The target was a bacterial DUF1858 domain-containing protein.

Target sequence: MITKDMTVGQVLRSYPQTVQTFLELGMHCLGCPSSTMESIEGAALTHGKKPDELVEKLNKVIAAN

Starting antibody Fv, numbered sequentially along each chain: VH: EVQLVESGGGLVQPGGSLRLSCAASGFTFSSFFMNWVRQAPGKGLEWVGEILTKQNSYTTHYAESVKGRFTISRDDSKNSLYLQMNSLKTEDTAVYYCARDNVGGPDAEPEEKQSGPWGQGTTVTVSS VL: DIVMTQTPLSLSVTPGQPASISCKSSQSLPSWPLDMFLNWVLQKPGQSPQRLIYEASNRASGVPDRFSGSGSGTDFTLKISRVEAEDVGVYYCMQELGHVTFGQGTKLEIK

The two are predicted to dock like this:
């Protein structure tokens, strides 16, 4: 179960199937250290999304696979 | 300095059990996924398994070769990682290393992202 | 699991000459995020493994700048611009996306 306190790097590391969700959010910065250390909450806010909505979408993705 | 020190290795008979420990220092242990990696004599590196952080309910994943026989746990208050090995086979003979994942949680410092060296390893010999 | 395939498995190099090691992944993932989790590890004779390169191209602390990593997609390369005697050992590519997997290792020797 993904939580908003996890970092983007941790989520991608554990759940590679989430990559499309982050691409759709607008995260295309490959190898950028600040991207991997950003919390799911911070990533949502930076990209104009509600954290709870992003967390729900991510958890829906990992439940489907 | 990032430091990982494995201990608890030894000689054990097939079917026996052994518990390995890894003491961590020099980084925010609770923010990182931790791994066990082993190397059989004269062979390459083989991942054994991982344990995630408290935020992910300490979820564990294992290589198929050890699943059901090995259990990884951690104690964040003691900066310690453990590997419980049961039903040991001769194929489990190896040097066992603990290793920090290079991805940290939100409380990790940026300089901690760079993984330090692996530990020195502890030797497990499974022989009759 | 993602299988990592290294070539060559053995390499003999004259001191001062360059060396190149290739690592290919079995999965057809886009380069992102695989390159965020692609590492190169060196095990010198009689020593524990140590990281050389993380995130495909970033040198770990204390690693000389003659080591460089590159690549994208399924193909990754470690280069040593000028091999020195201290560079002998076995080099592994290591990916941390999902389950961790290692290449077979490339033994580097001095000719």
């Amino acid at each position: 179960m993904i939580t908003k306190d996890m970092t983007v790097g941790q989520v991608l590391r554990s759940y590679p199937q989430t990559v499309q969700t982050f691409l759709e959010l607008g995260m295309h910065c490959l190898g950028c250290p600040s991207s991997t250390m950003e919390s799911i909450e911070g990533a949502a806010l930076t990209h104009g999304k509600k954290p709870d909505e992003l967390v729900e979408k991510l958890n829906k993705v990992i439940a489907a696979n | 300095e990032v430091q990982l020190v494995e201990s608890g290795g030894g000689l054990v008979q097939p079917g026996g059990s052994l518990r390995l420990s890894c003491a961590a220092s020099g980084f925010t242990f609770s923010s990182f996924f931790m791994n066990w990696v082993r190397q059989a004599p004269g062979k390459g590196l083989e991942w054994v398994g991982e344990i995630l952080t408290k935020q992910n309910s300490y979820t564990t994943h294992y290589a198929e070769s050890v699943k059901g026989r090995f259990t990884i746990s951690r104690d964040d208050s003691k900066n310690s990682l453990y590997l419980q090995m049961n039903s040991l086979k001769t194929e489990d003979t190896a040097v066992y290393y603990c290793a920090r994942d290079n991805v940290g949680g939100p409380d990790a410092e940026p300089e901690e992202k760079q993984s330090g060296p692996w530990g020195q390893g502890t030797t497990v010999t499974v022989s009759s | 699991d993602i299988v990592m395939t290294q070539t060559p498995l053995s390499l003999s190099v004259t001191p001062g000459q360059p060396a190149s090691i290739s690592c290919k992944s079995s999965q057809s993932l886009p380069s992102w995020p695989l390159d965020m989790f692609l590492n190169w590890v060196l095990q010198k004779p009689g020593q524990s493994p140590q990281r050389l390169i993380y995130e495909a191209s970033n040198r770990a602390s204390g690693v000389p700048d003659r080591f460089s990593g590159s690549g994208s997609g399924t193909d990754f390369t470690l280069k040593i611009s000028r091999v020195e005697a201290e560079d002998v050992g076995v080099y592994y590519c290591m990916q941390e996306l999902g389950h961790v997997t290692f290449g077979q290792g490339t033994k580097l020797e001095i000719k």

All the structures and binding outcomes here were computed, not measured.

We began with VL V100D, in CDR-L3, and predicted binding stayed about the same. Valine had only grazed the target's R13, whereas aspartate formed a salt bridge with it. The new charge pair may have just repaid the cost of taking water away from the aspartate. The starting design stayed in place.

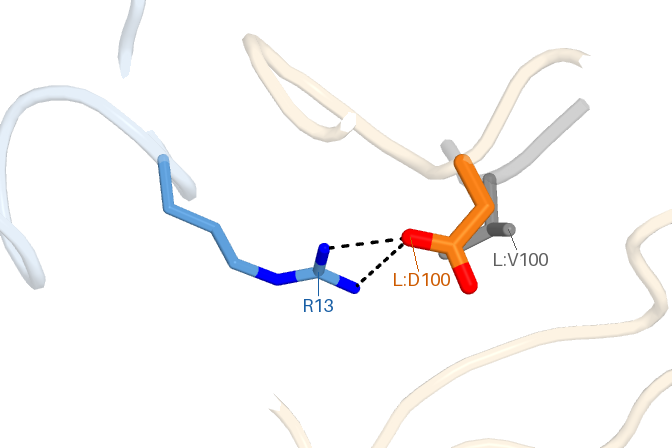
VL V100D beside target R13, with the old side chain gray, the new one orange and the target blue. Dashes in these pictures mark polar contacts in a single prediction; only those that persist from model to model count as bonds in the text.

With VH E50A, in CDR-H2, the modelled interaction got weaker. Glutamate had made a salt bridge to target R13, and with alanine the antibody could not be placed reliably. That suggested this charge pair mattered, and VH E50 was retained.

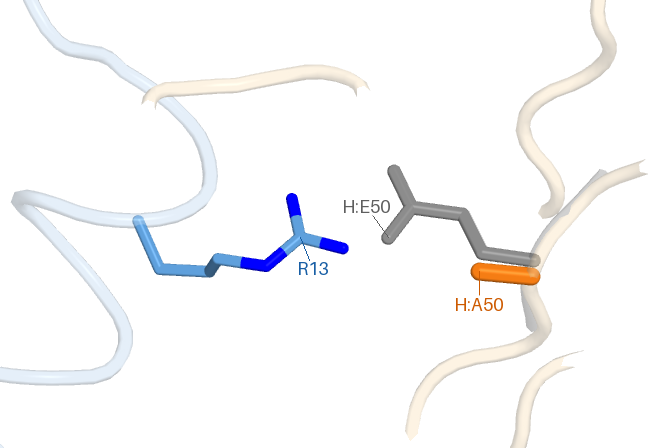
VH E50A laid onto the earlier design's pose, with target R13.

Back in CDR-L3, VL G98N improved the modelled interface and became the best design so far. Glycine's backbone had hydrogen-bonded to target R13, yet asparagine made no lasting contact. Elsewhere, VH Q55 gained hydrogen bonds to target D5 and Q10 and replaced VH N56 against target M6. The local contacts did not explain the gain.

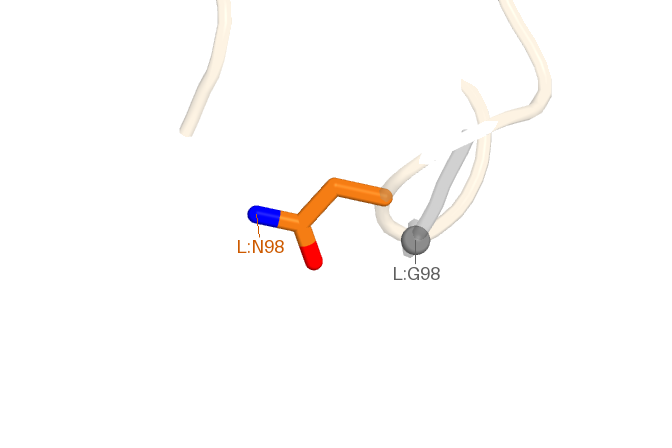
VL G98N, with the old binder laid onto the new pose and no target residue near enough to draw.

The next mutant paired VH V103Y and VH K113E in CDR-H3, and was far less likely to bind, by the model. Valine had rested against target G9, Q10 and R13, while lysine had hydrogen-bonded to target T36 and lain against M37. No dependable pose emerged. Tyrosine's bulk or the charge reversal could have been responsible, and neither was kept.

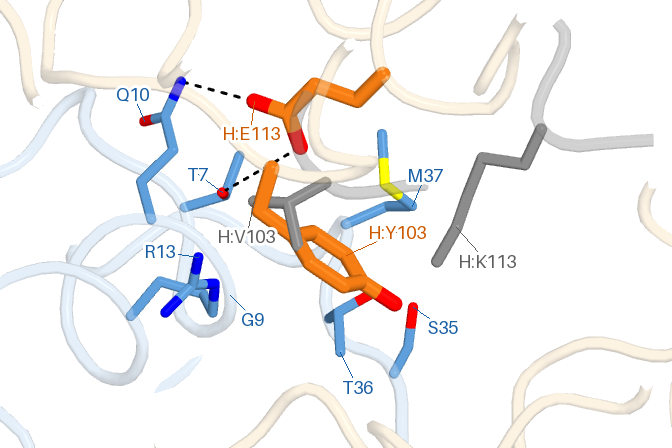
VH V103Y and K113E, with target residues including G9, Q10, T36 and M37.

VH L52R and VH N56F came together in CDR-H2, and the modelled interaction got much stronger. Asparagine had hydrogen-bonded to target Q10 and S14; phenylalanine spread across both, along with M6 and Y15. Arginine pressed against target S14, which leucine had only brushed, but brought its positive charge close to target R13. Burying more surface under the ring was a plausible explanation, though the pair did not isolate it. Both mutations went forward.

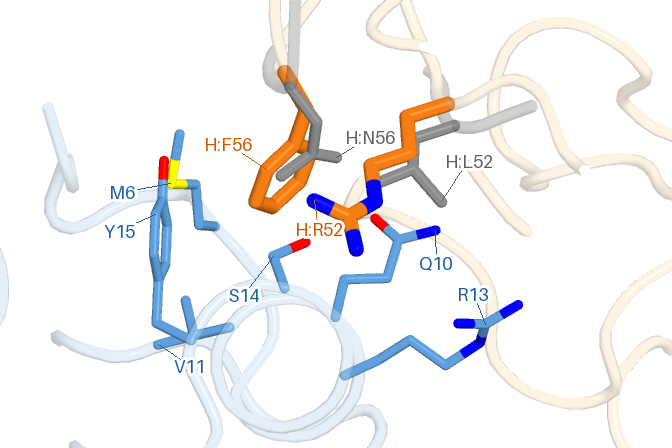
VH N56F and L52R, with target M6, Q10, V11, R13, S14 and Y15.

The CDR-H3 mutant VH D101E was predicted to bind more weakly than the best design so far. Both acids formed a salt bridge with target R13, but nearby VH V103 traded its contact with target T36 for one with Q10. Perhaps the extra methylene nudged the loop. Aspartate stayed.

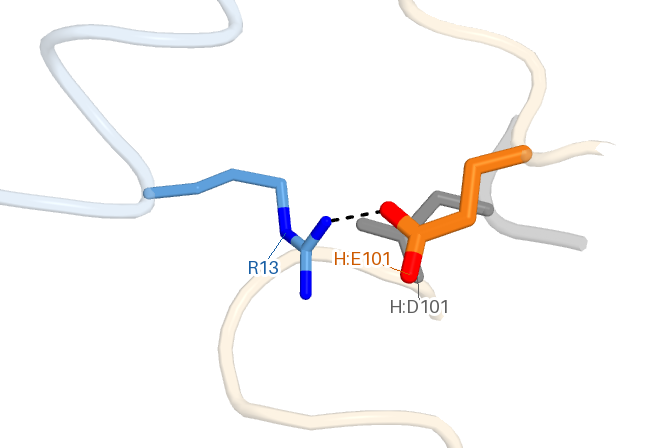
VH D101E, with target R13.

In the same loop, VH V103I left the modelled interface essentially unchanged and was not adopted. Like valine, isoleucine sat against target G9 and T36 and made a backbone hydrogen bond to Q10. There seemed to be room for another carbon, but little reward for it.

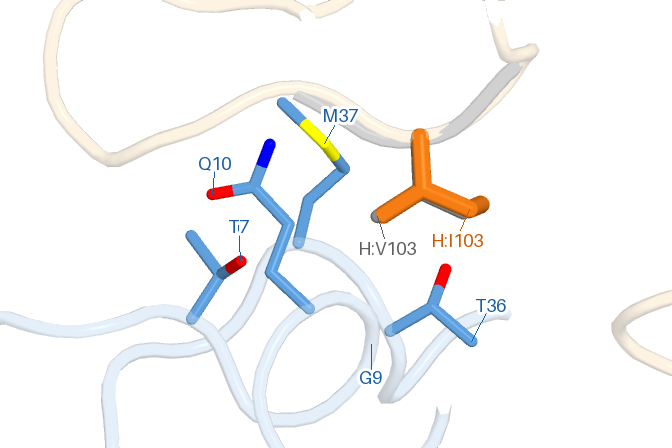
VH V103I, with target T7, G9, Q10, T36 and M37.

When VH R52H and F56Q in CDR-H2 were combined with VH E109F in CDR-H3, the modelled interface deteriorated. Histidine only skimmed target S14, and VH position 109 hardly reached target M37 before or after. Of the target patch that VH F56 had covered, glutamine held only Q10. This again pointed to the ring's value, without proving it, and the mutant was set aside.

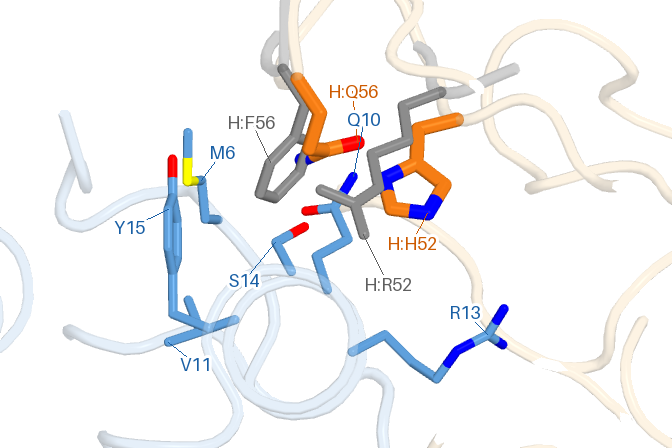
VH F56Q and R52H, with target residues including M6, Q10, S14 and Y15.

Over in CDR-L1, VL W32Y was about as likely to bind, by the model. Tryptophan had covered target L12, F22, L23, M27 and H28. The smaller tyrosine kept target L23 and H28 and added C29, while VL M36 picked up target L12. Either aromatic ring apparently suited this largely hydrophobic surface, and tryptophan remained.

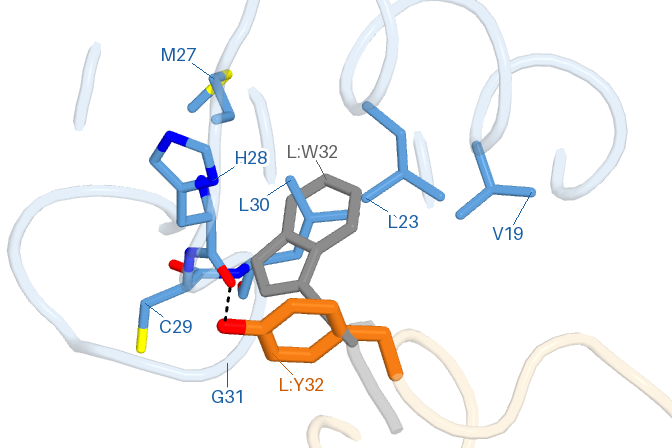
VL W32Y, with target residues including L23, M27, H28 and C29.

Next came VH F56Y in CDR-H2 with VH G104E in CDR-H3, a mutant predicted to bind far more weakly. Phenylalanine had covered the patch around target M6, and glycine's backbone had hydrogen-bonded to target T7. The new pose was too uncertain to read. The added hydroxyl might have fitted poorly, or glutamate might have crowded the loop; both were dropped.

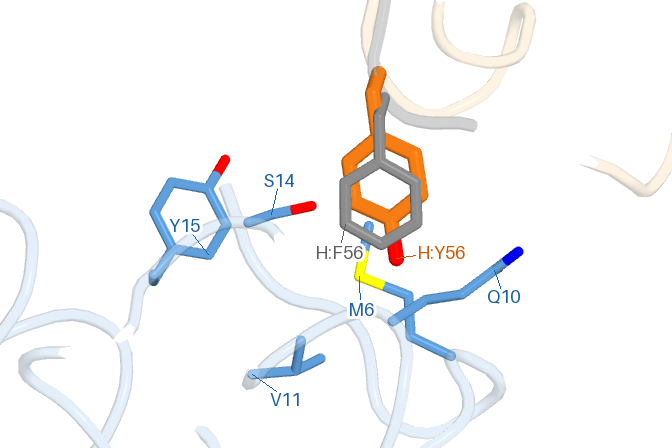
VH F56Y laid onto the earlier design's pose, with target M6, Q10, V11, S14 and Y15.

VH S31R in CDR-H1, together with VL E96D in CDR-L3, made the modelled interaction much weaker. They kept their backbone hydrogen bonds to target Q10 and R13, respectively, although VH V103 lost its own to target Q10. So modest a change in contacts did not account for so large a drop. Neither mutation went forward.

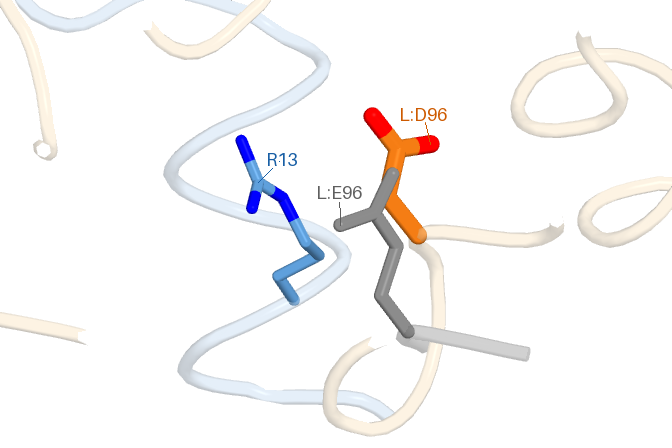
VL E96D, with target R13.

With VH G105R in CDR-H3 and VL P30V in CDR-L1, the modelled interface deteriorated sharply. Glycine had lightly touched target T7, Q10 and M37, and proline had just reached target L23. The mutant had no trustworthy pose and was discarded. Glycine permits unusual backbone angles and proline restricts them, so either might have been shaping its loop despite making little contact.

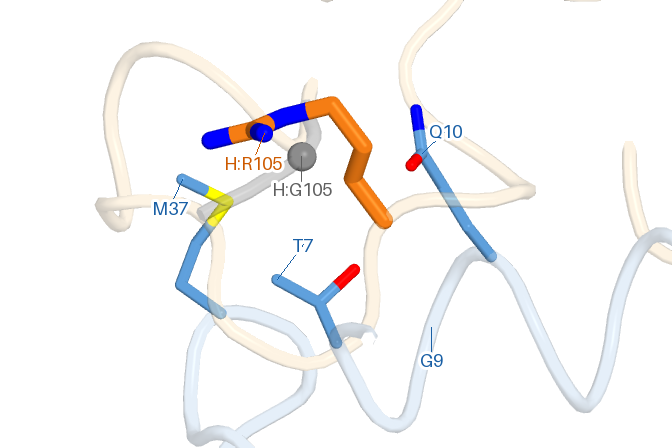
VH G105R laid onto the earlier design's pose, with target T7, G9, Q10 and M37.

The single CDR-H3 mutation VH G104N left the antibody far less likely to bind, by the model. The backbone hydrogen bond to target T7 disappeared, and asparagine lay against target M37 instead. Here the loss belonged to one position, where a side chain probably disturbed the loop's close fit. Glycine was kept.

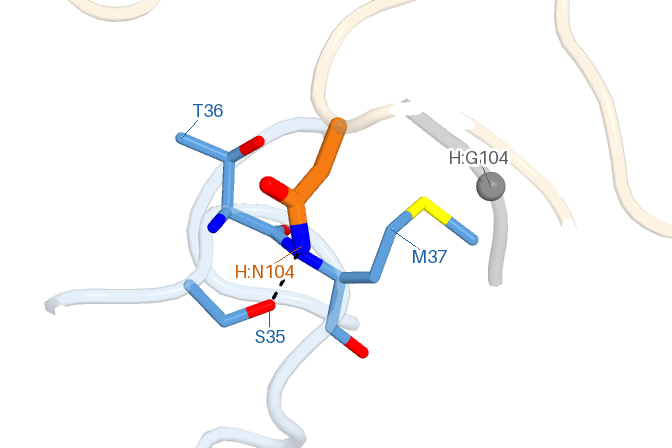
VH G104N, with the old binder laid onto the new pose, beside target S35, T36 and M37.

Returning to CDR-H2, VH R52V made little difference to predicted binding and was not taken up. Valine removed the like charge near target R13 but gave up most of the contact with S14. Arginine thus looked dispensable, suggesting that VH N56F had supplied most of the earlier gain.

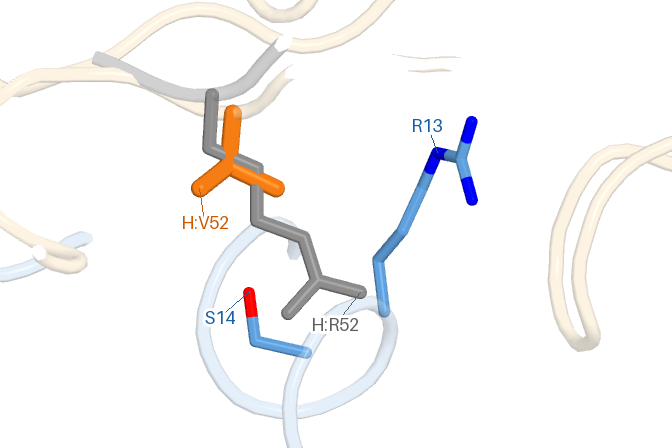
VH R52V, with target R13 and S14.

Another mutant combined VH F33Q in CDR-H1 with VH D101W and P106K in CDR-H3, and its modelled interaction got far weaker. Phenylalanine had lain against target Q10 and R13, aspartate had paired with R13, and proline had rested on target D5. No reliable pose remained. Disrupting the surroundings of target R13 was a likely cause, but the effects could not be separated, and all were left behind.

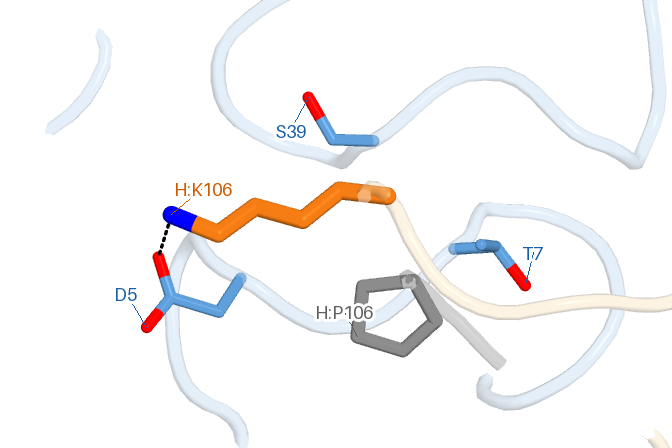
VH P106K, with target D5, T7 and S39.

VH R52S and T53S in CDR-H2, joined by VH V103T in CDR-H3, gave a mutant predicted to bind more tightly. Arginine had contacted target S14 and VH T53 had grazed target Q10; neither serine touched the target steadily, and the like charge near target R13 was gone. VH T103, shaped much like valine, preserved the contacts with target G9, Q10 and T36 and added a hydrogen bond to T36. Its hydroxyl may have helped, though it was not tested alone. This became the best design so far.

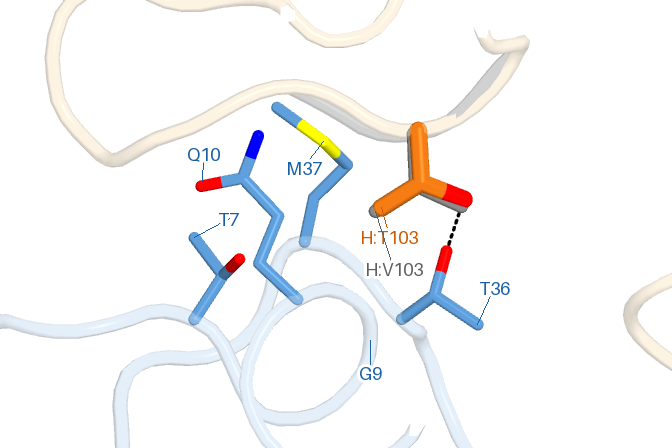
VH V103T, with target T7, G9, Q10, T36 and M37.

On that background, VH Q55L in CDR-H2, VH G104D in CDR-H3 and VL E96F in CDR-L3 weakened the modelled interaction. Leucine lay against target D5 and M6 but could not make glutamine's hydrogen bond to D5. Aspartate kept the backbone bond to target T7 and touched M37, while phenylalanine kept the backbone bond to target R13. However, VH T103 lost its hold on target T36, and VH G105 its bond to target Q10, suggesting that CDR-H3 had shifted. These mutations were not kept.

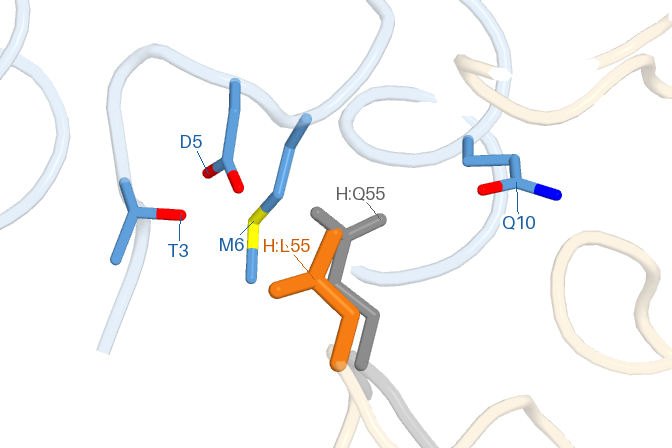
VH Q55L, with target T3, D5, M6 and Q10.

The best design overall therefore carried VH L52S, T53S, N56F and V103T, plus VL G98N. Its interface was modelled with confidence, and it was predicted to bind far more tightly than the start.

Final sequence: VH: EVQLVESGGGLVQPGGSLRLSCAASGFTFSSFFMNWVRQAPGKGLEWVGEISSKQFSYTTHYAESVKGRFTISRDDSKNSLYLQMNSLKTEDTAVYYCARDNTGGPDAEPEEKQSGPWGQGTTVTVSS VL: DIVMTQTPLSLSVTPGQPASISCKSSQSLPSWPLDMFLNWVLQKPGQSPQRLIYEASNRASGVPDRFSGSGSGTDFTLKISRVEAEDVGVYYCMQELNHVTFGQGTKLEIK

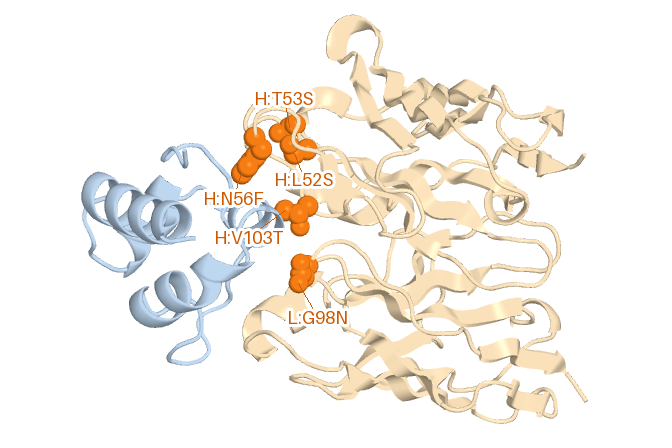
The whole final complex, with the target pale blue, the binder pale orange and side chains that differ from the start as orange spheres.

So what did this target want from a binder? The predictions favored acidic partners for target R13, with glutamate at VH 50 and the shorter aspartate at VH 101, and VH F33 alongside. They favored phenylalanine at VH 56, over target M6, Q10, S14 and Y15, and accepted tryptophan or tyrosine at VL 32, against the hydrophobic surface around target L23.

Near target T7, G9 and T36, they favored a compact CDR-H3: a small branched residue at VH 103, threonine in the best design, followed by glycine at VH 104 and probably 105. VH 52 appeared permissive, and asparagine was preferred to glycine at VL 98 for no evident reason. The changes to avoid, by the model, were removing or lengthening those VH acids, putting a side chain on VH G104 and, less certainly, crowding its neighbors with bulky residues.